Minibinder substitutions against a universal stress protein

The starting design is a 65-residue minibinder modelled against a universal stress protein.

Target: MYKKILVPLDGSKTAEGVLPHAKALAYSEKAELILINVVANPAFEFAFSDPSIAARTIAEEEELGSKYMAEIEERLKSEGYKVTSLIKGGSAANTILKTAEEMGADIIAMSTHGRTGPAHWVIGSVAEKVVHHSKIPVMLIRSNN

Starting design: DEDDPDNFVQFLILILPDRPEKSAAVGRRKDGSLKAFRFDPDLLEPTEVIEDISEYLKLFKIAKQ

In silico complex, binder last:
Amino acid sequence: MYKKILVPLDGSKTAEGVLPHAKALAYSEKAELILINVVANPAFEFAFSDPSIAARTIAEEEELGSKYMAEIEERLKSEGYKVTSLIKGGSAANTILKTAEEMGADIIAMSTHGRTGPAHWVIGSVAEKVVHHSKIPVMLIRSNN
Amino acid sequence: DEDDPDNFVQFLILILPDRPEKSAAVGRRKDGSLKAFRFDPDLLEPTEVIEDISEYLKLFKIAKQ
């Protein structure tokens, strides 16, 4: 049913909560895990300052993302999973959606933070945007803290 | 509250853009028990309870792990 699972990760423990479920799906479907870390786009936040500072900040964020992603990728490969990891800059939801299309993912598996507020369900804005615009299934893990 | 019998610690939600009426959520309580709901992908919230969750456990394949 599913052969390519896109798994967004951002370094938080909340986002990593998807991994047990993505692994279970990959095991049962014999699917590839495609991990993506979307790094912030700080160039806009430094628009009133030195562009070279923005460039260095992006490079530092990408290096941290590379180390983080390499650690997870190696762990999953050692457990027998087929894994590809990607690091991309941009806005989170749009980058996730674009990458799902480019890589031919057939499901997006992501974790979000949420809590039932006063009479309402709440899920994170990235997850909301992904669900509203995705053309493929989305599996969300919503953990209450 | 942790003592509320409907107090869930986690939800696994499957949104199906091609079949939005089949979108569902399975909530897990602290004791490990499960409850299934229809899920509205536009409002992003659960709606009615699904009494027979066996079909949805097959769709979620990973909900039992």
């Amino acid at each position: 049913m599913y052969k390519k699972i896109l798994v967004p990760l951002d370094g938080s423990k909340t986002a990593e909560g998807v991994l047990p479920h993505a692994k279970a799906l990959a095991y049962s479907e014999k699917a590839e895990l495609i991990l993506i870390n979307v790094v912030a786009n700080p160039a806009f936040e430094f628009a009133f300052s030195d562009p070279s500072i923005a460039a260095r900040t992006i490079a530092e964020e990408e290096e941290l993302g590379s180390k983080y992603m390499a650690e997870i990728e190696e762990r999953l490969k050692s457990e027998g999973y087929k894994v590809t990891s990607l690091i991309k800059g941009g806005s989170a939801a749009n980058t996730i959606l674009k990458t799902a299309e480019e890589m031919g993912a057939d499901i997006i598996a992501m974790s979000t933070h949420g809590r039932t507020g006063p009479a309402h369900w709440v899920i994170g804005s990235v997850a909301e945007k992904v669900v509203h615009h995705s053309k493929i299934p989305v599996m969300l893990i919503r953990s209450n803290n | 509250d942790e003592d509320d019998p409907d107090n869930f610690v986690q939800f696994l939600i499957l949104i199906l853009p091609d079949r939005p009426e089949k979108s569902a959520a399975v909530g897990r309580r602290k004791d490990g028990s499960l409850k299934a709901f229809r899920f509205d992908p536009d409002l992003l919230e659960p709606t009615e309870v699904i009494e027979d969750i066996s079909e949805y456990l097959k769709l979620f394949k990973i909900a039992k792990q």

The binder's first strand pairs with the target strand that begins at Val138, forming backbone hydrogen bonds through binder Val9, Phe11, Ile13 and Ile15. Binder Phe11, Ile13, Phe39, Glu45 and Pro46 gather around Trp121, on a target loop.

Nothing here is measured: the structures are predicted, and every effect on binding is a computed judgment of the modelled interface. All substitutions are in the binder, and each mutant is compared with the parent sequence, the best design so far.

Problem: How does Q10E+E45S+K61F+Q65N affect binding?

Solution: Predicted binding is essentially unchanged. Binder Glu10 keeps glutamine's hydrogen bond to target His21 but loses the one to Ser143. Ser45 still meets target Trp121, while Phe61 and Asn65 make no lasting contact. The parent sequence stays.

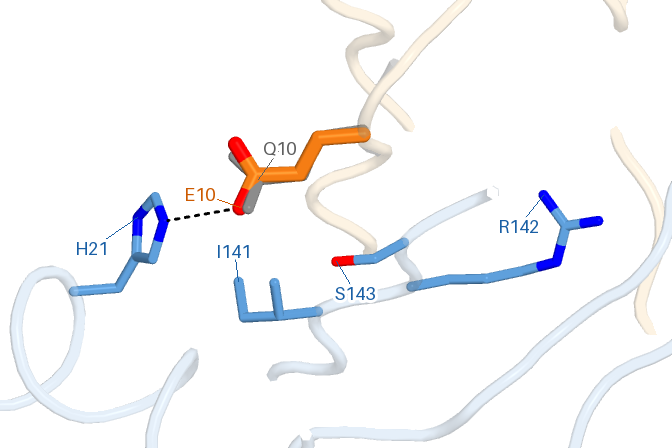
Q10E beside target His21, Ile141 and Ser143, with the old side chain gray, the new one orange and target residues blue. In every panel, a dashed line is a polar contact in that particular model; the text goes by what most predictions agree on, which may be fewer bonds.

Problem: What does L44I+E45Q do?

Solution: The prediction is about level, so the parent sequence remains. Binder Ile44 covers target Ile123, Glu128 and Val131 as leucine did, adding His132, and Gln45 stays against target Trp121. Similar size and shape probably make these easy exchanges.

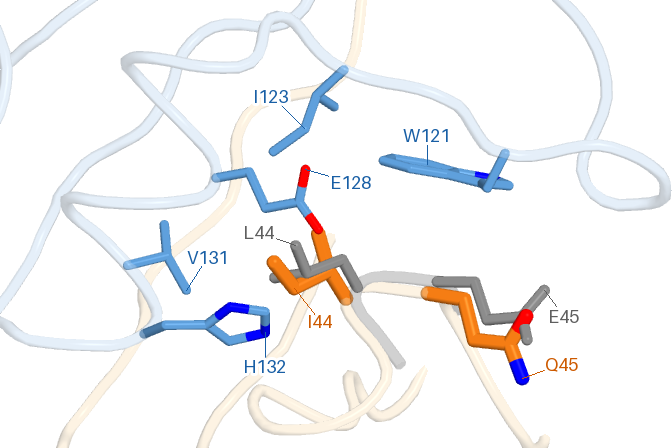
L44I+E45Q with target Trp121, Ile123, Glu128, Val131 and His132.

Problem: How does I15L+F39G fare?

Solution: Predicted binding is greatly reduced. Binder Leu15 keeps its backbone pairing but trades target Leu140 for Trp121. Gly39, lacking a side chain, gives up phenylalanine's contact with that tryptophan. Either could loosen the hydrophobic packing.

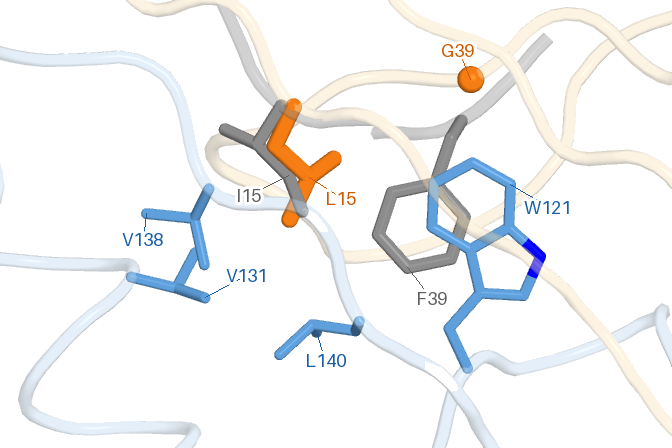
I15L+F39G with target Trp121, Val131 and Leu140.

Problem: What follows from F11L+F39K+L44A+E45K?

Solution: This mutant is a far poorer predicted binder, and its pose shifts. Binder Leu11 and Lys45 still reach target Trp121, but Lys39 does not, and Ala44 gives up target Ile123, Glu128 and Val131. Removing so much hydrophobic surface is a plausible cause.

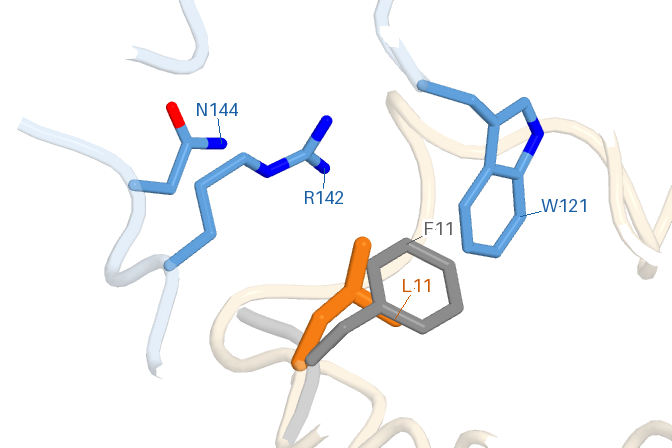
F11L with target Trp121 and Arg142.

Problem: Where does L14M+F39Q rank?

Solution: It comes out behind in the prediction. Binder Met14 adds target Ile107 to its Met139 contact, but polar Gln39 only grazes target Trp121, and binder Leu44 loses target Glu128 and Val131. The phenylalanine ring may support this whole patch.

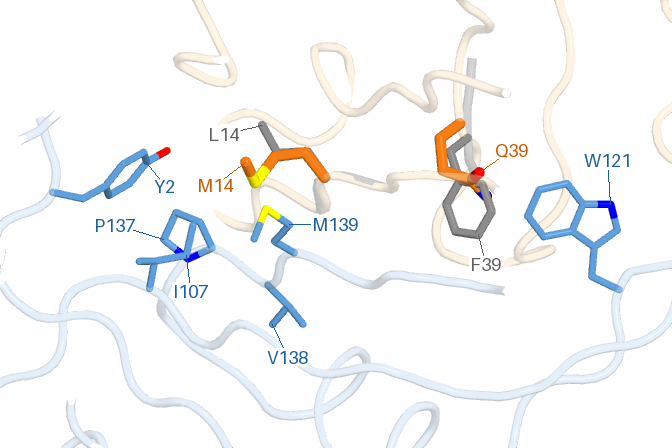
L14M+F39Q with target Ile107, Trp121 and Met139.

Problem: What is the effect of F8M+I15L+L16F+E45D?

Solution: Predicted binding is reduced. Binder Met8, Leu15 and Phe16 keep their predecessors' partners, but the shorter Asp45 hardly reaches target Trp121. Hydrogen bonds from binder Gln10 to target Ser143 and binder Asp42 to target His132 vanish. Both also vanish in the neutral first mutant, so the cause is unclear.

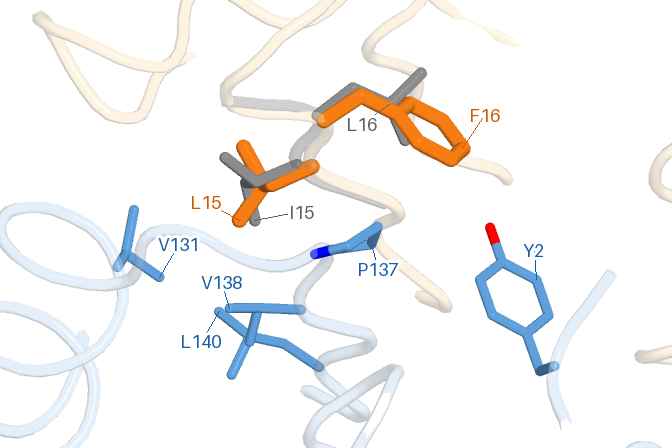
I15L+L16F with target Val131, Pro137 and Leu140.

Problem: How does I15L+L16T+P17I+P46D compare?

Solution: It falls far behind in the prediction, with no reliable placement on the target. The replaced residues had met target Val131, Leu140, the Lys135 to Pro137 loop and Trp121. Disturbing these together may be too much, but the new contacts cannot be judged.

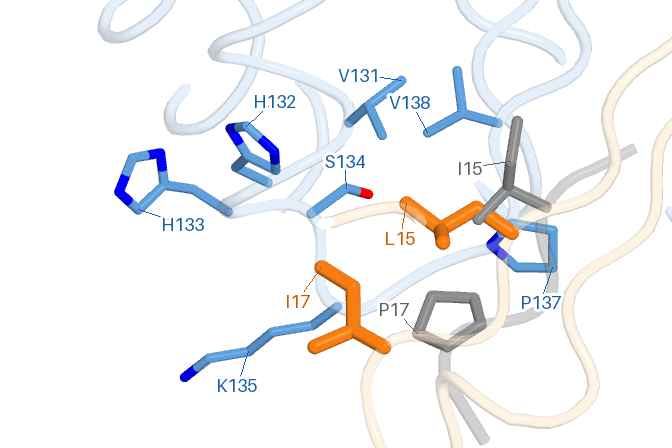
I15L+P17I with target Val131, Lys135 and Pro137.

Problem: What happens with Q10S+P17I?

Solution: The mutant is a poorer predicted binder. Binder Ser10 seems too short to retain glutamine's hydrogen bonds to target His21 and Ser143 or its packing against Ile141. In the binder loop, Ile17 keeps target Lys135 and Ile136 but loses Pro137.

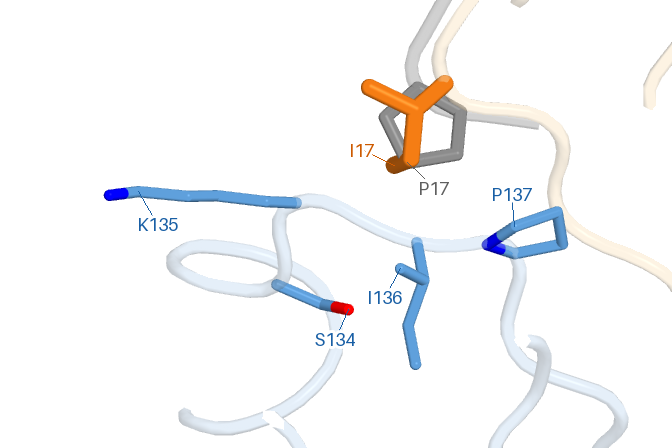
P17I with target Lys135, Ile136 and Pro137.

Problem: How does E45M+F60Q affect binding?

Solution: Predicted binding is improved, and this mutant becomes the parent sequence. Binder Met45 lies against target Trp121 as glutamate did, and its flexible, nonpolar side chain may suit the indole ring better. Position 60 has no stable target contact before or after. Binder Leu44 and Ile62 gain backbone hydrogen bonds to target Trp121 and His21, respectively, and binder Lys58 forms a salt bridge with target Glu29. Neither substitution can be credited alone.

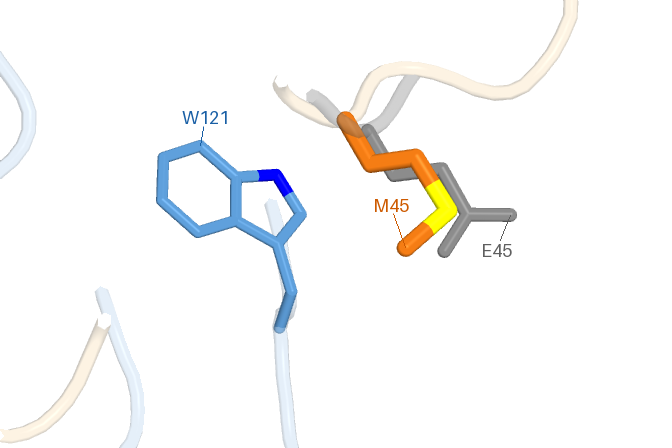
E45M with target Trp121.

Problem: What does L12E+L44F do?

Solution: Predicted binding is reduced. Binder Glu12 hydrogen-bonds to target His21 but places a charge beside nonpolar Met139 and Ile141. Phe44 leaves target Glu128, Val131 and His132 for Trp121, Ile123 and Leu140, while binder Met45 loses the tryptophan. Both the charge and the bulk could be costly.

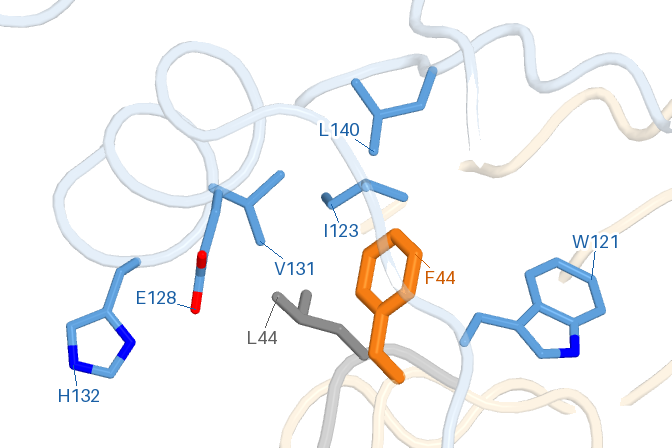
L44F with target Trp121, Ile123, Val131 and Leu140.

Problem: How does I62Q+A63Y fare?

Solution: It comes out behind in the prediction. In the binder helix, Ile62 had rested on target His21, Ala24 and Leu25, whereas Gln62 merely brushes Glu29. Tyr63 reaches target Leu25, apparently without making up for the lost hydrophobic anchor.

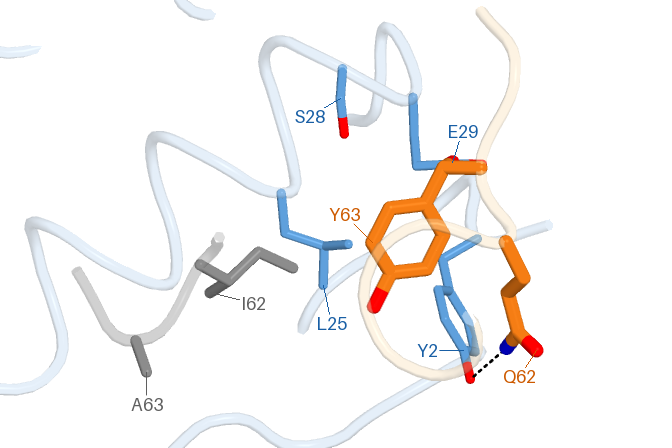
I62Q+A63Y near target Leu25 and Glu29, with the old binder overlaid on the new pose.

Problem: What follows from D4S+K58Q?

Solution: Predicted binding is about the same, and the parent sequence stands. Binder position 4 remains without a lasting contact. Gln58 replaces lysine's salt bridge to target Glu29 with hydrogen bonds to Ser28 and Glu29, suggesting that the charge is dispensable.

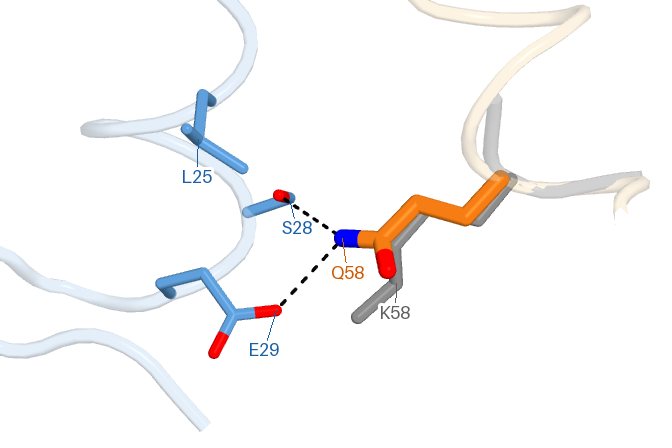
K58Q with target Ser28 and Glu29.

Problem: Where does D4S+P5I+I53T+K58Q rank?

Solution: It is a better predicted binder and becomes the parent sequence. Binder Ile5 adds target Thr116 to proline's Trp121 contact, and Gln58 again bonds to target Ser28 and Glu29. Ser4 and Thr53 have no regular target partner, and binder Phe39 loses its packing on target Trp121. Since D4S+K58Q alone is neutral, the gain probably involves P5I, I53T or both.

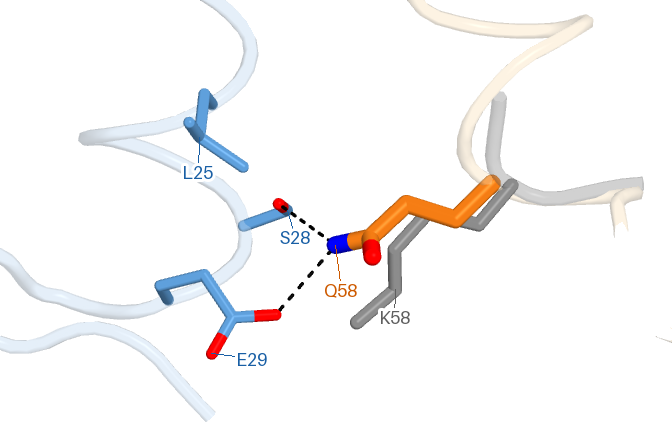
K58Q with target Leu25, Ser28 and Glu29.

Problem: What is the effect of I13Y+L16F?

Solution: Predicted binding drops sharply. Binder Tyr13 keeps its backbone bond and packing with target Leu140 and adds Arg142, while Phe16 stays on target Pro137. However, binder Ile15 loses its packing on target Val138, and binder Pro17 slips off target Pro137. The larger rings may distort the fit along the strand.

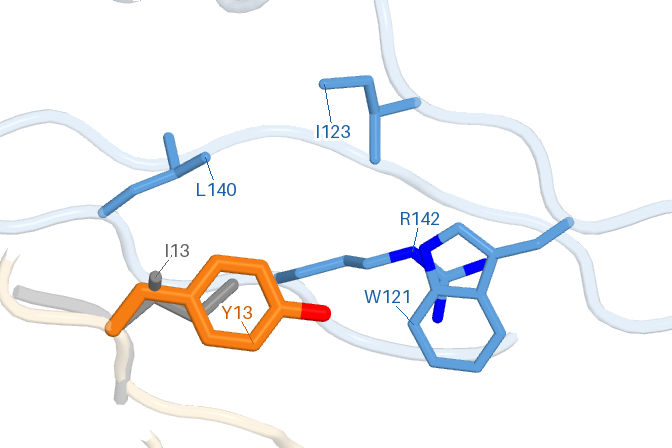
I13Y with target Leu140 and Arg142.

Problem: How does I5V+D6M+V9N+Q58H compare?

Solution: The prediction is roughly unchanged, so the parent sequence stays. Binder Val5 and Met6 only skim the target loop around Thr116, which makes close packing there look optional. Asn9 preserves the backbone bond to target Asn144, and His58 keeps a hydrogen bond to target Ser28 but not Glu29.

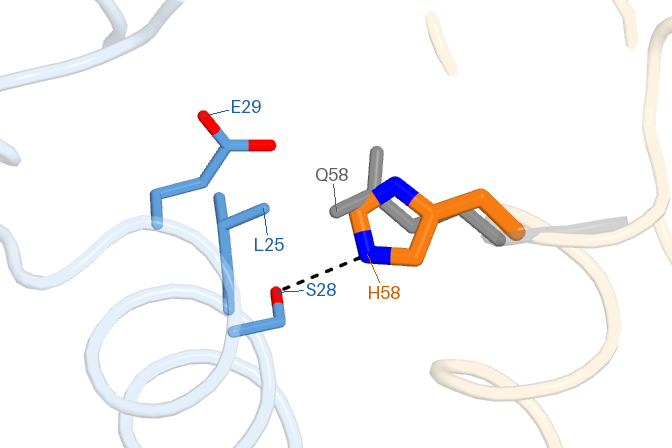
Q58H with target Ser28 and Glu29.

Problem: What happens with I5P+Q58F?

Solution: This mutant is a poorer predicted binder. Binder Pro5 keeps target Trp121 but loses Thr116. Phe58, unable to hydrogen-bond through its side chain, leaves target Ser28 and Glu29 for Tyr2 and Leu25. Proline's rigidity or the lost polar contacts could be responsible.

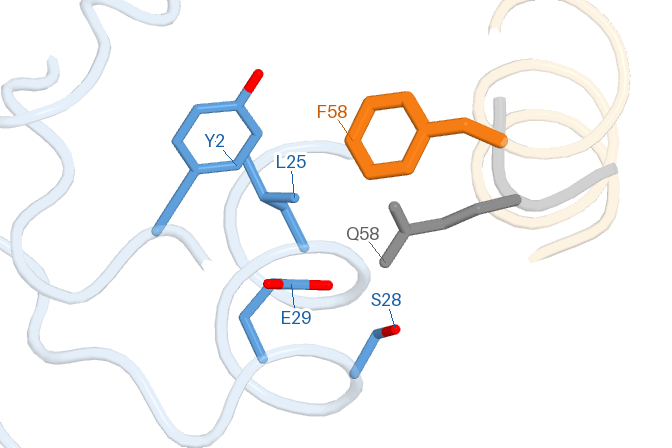
Q58F with target Tyr2, Leu25, Ser28 and Glu29.

Problem: What does L16M+P17V do?

Solution: Predicted binding holds about steady, and the parent sequence is kept. Binder Met16 takes over leucine's contact with target Pro137. Val17 retains target Lys135 and Ile136 but loses Pro137, as Ile17 did, so that loss alone probably does not explain the Q10S+P17I result.

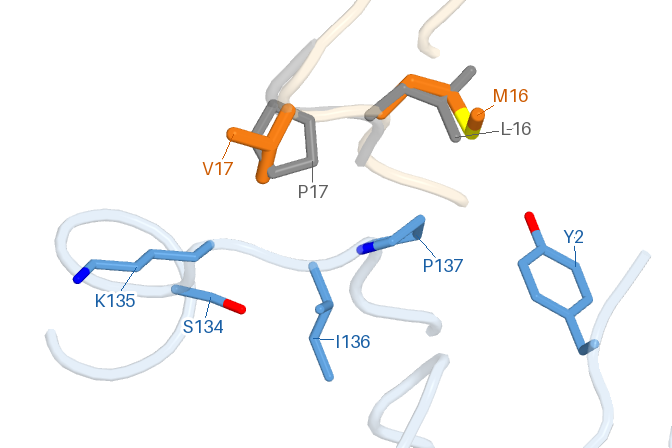
L16M+P17V with target Lys135, Ile136 and Pro137.

Problem: How does F8Q+F39Y+I62M+A63V fare?

Solution: It comes out far behind in the prediction. Binder Gln8 gains a backbone hydrogen bond to target Asn144, Tyr39 packs against target Trp121, and Val63 stays peripheral. Met62 trades packing on target His21 and Ala24 for Met139, and binder Leu44 loses its hydrogen bond to target Trp121. These shifts do not clearly explain so large a drop.

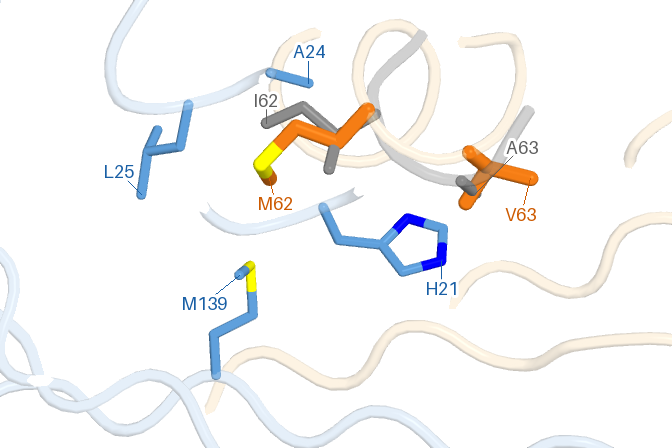
I62M+A63V with target His21, Ala24, Leu25 and Met139.

Problem: Where does L14A+P41A+L44Y+M45Y rank?

Solution: Predicted binding is reduced. Binder Ala14 and Ala41 replace residues with only glancing contacts, and Tyr45 spreads over target Ala119, His120 and Trp121. Like Phe44, Tyr44 abandons target Glu128, Val131 and His132 for Trp121, Ile123 and Leu140, suggesting that rings fit the original site poorly.

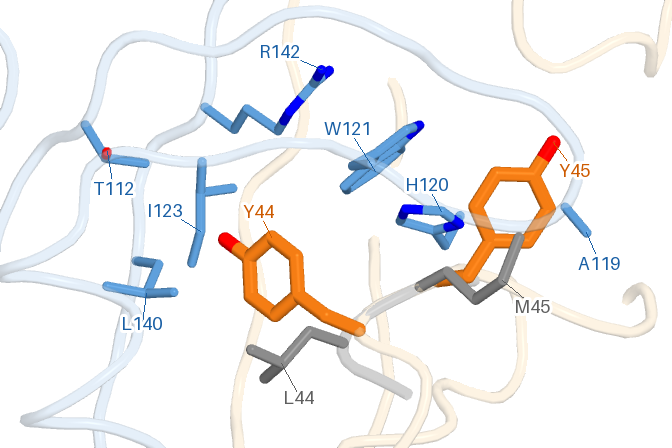
L44Y+M45Y with target His120, Trp121, Ile123 and Leu140.

The best design overall carries D4S+P5I+E45M+I53T+K58Q+F60Q. It is a far better predicted binder than the starting design, and its interface is modelled with confidence.

Final design: DEDSIDNFVQFLILILPDRPEKSAAVGRRKDGSLKAFRFDPDLLMPTEVIEDTSEYLQLQKIAKQ

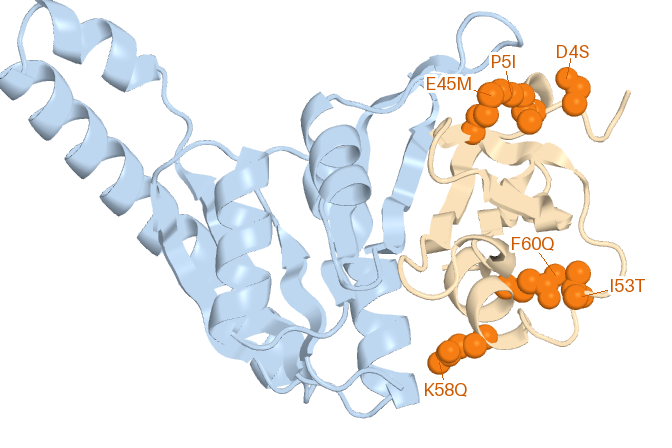
The final complex, with the target pale blue, the binder pale orange and side chains that differ from the start as orange spheres.

The predictions favor a binder strand paired with target residues 138 to 144. It carries hydrophobic Phe11, Leu12, Ile13 and Ile15, along with a long polar residue at position 10, followed by moderately sized nonpolar residues at 16 and 17. Around target Trp121 and the nearby helix, they favor binder Met45, Pro46 and Phe39, leucine or isoleucine at 44, and isoleucine or valine at 5. Against the target helix running from Pro20 to Glu29, they favor binder Ile62 and a hydrogen-bonding side chain at 58.

Poorer predicted binders carry leucine at 15, charge at 12, aromatic rings at 13, 16, 44 or 58, alanine at 44, serine at 10, or replacements for Phe39 or Ile62. These are the choices to avoid, with the caution that each appears only alongside other substitutions.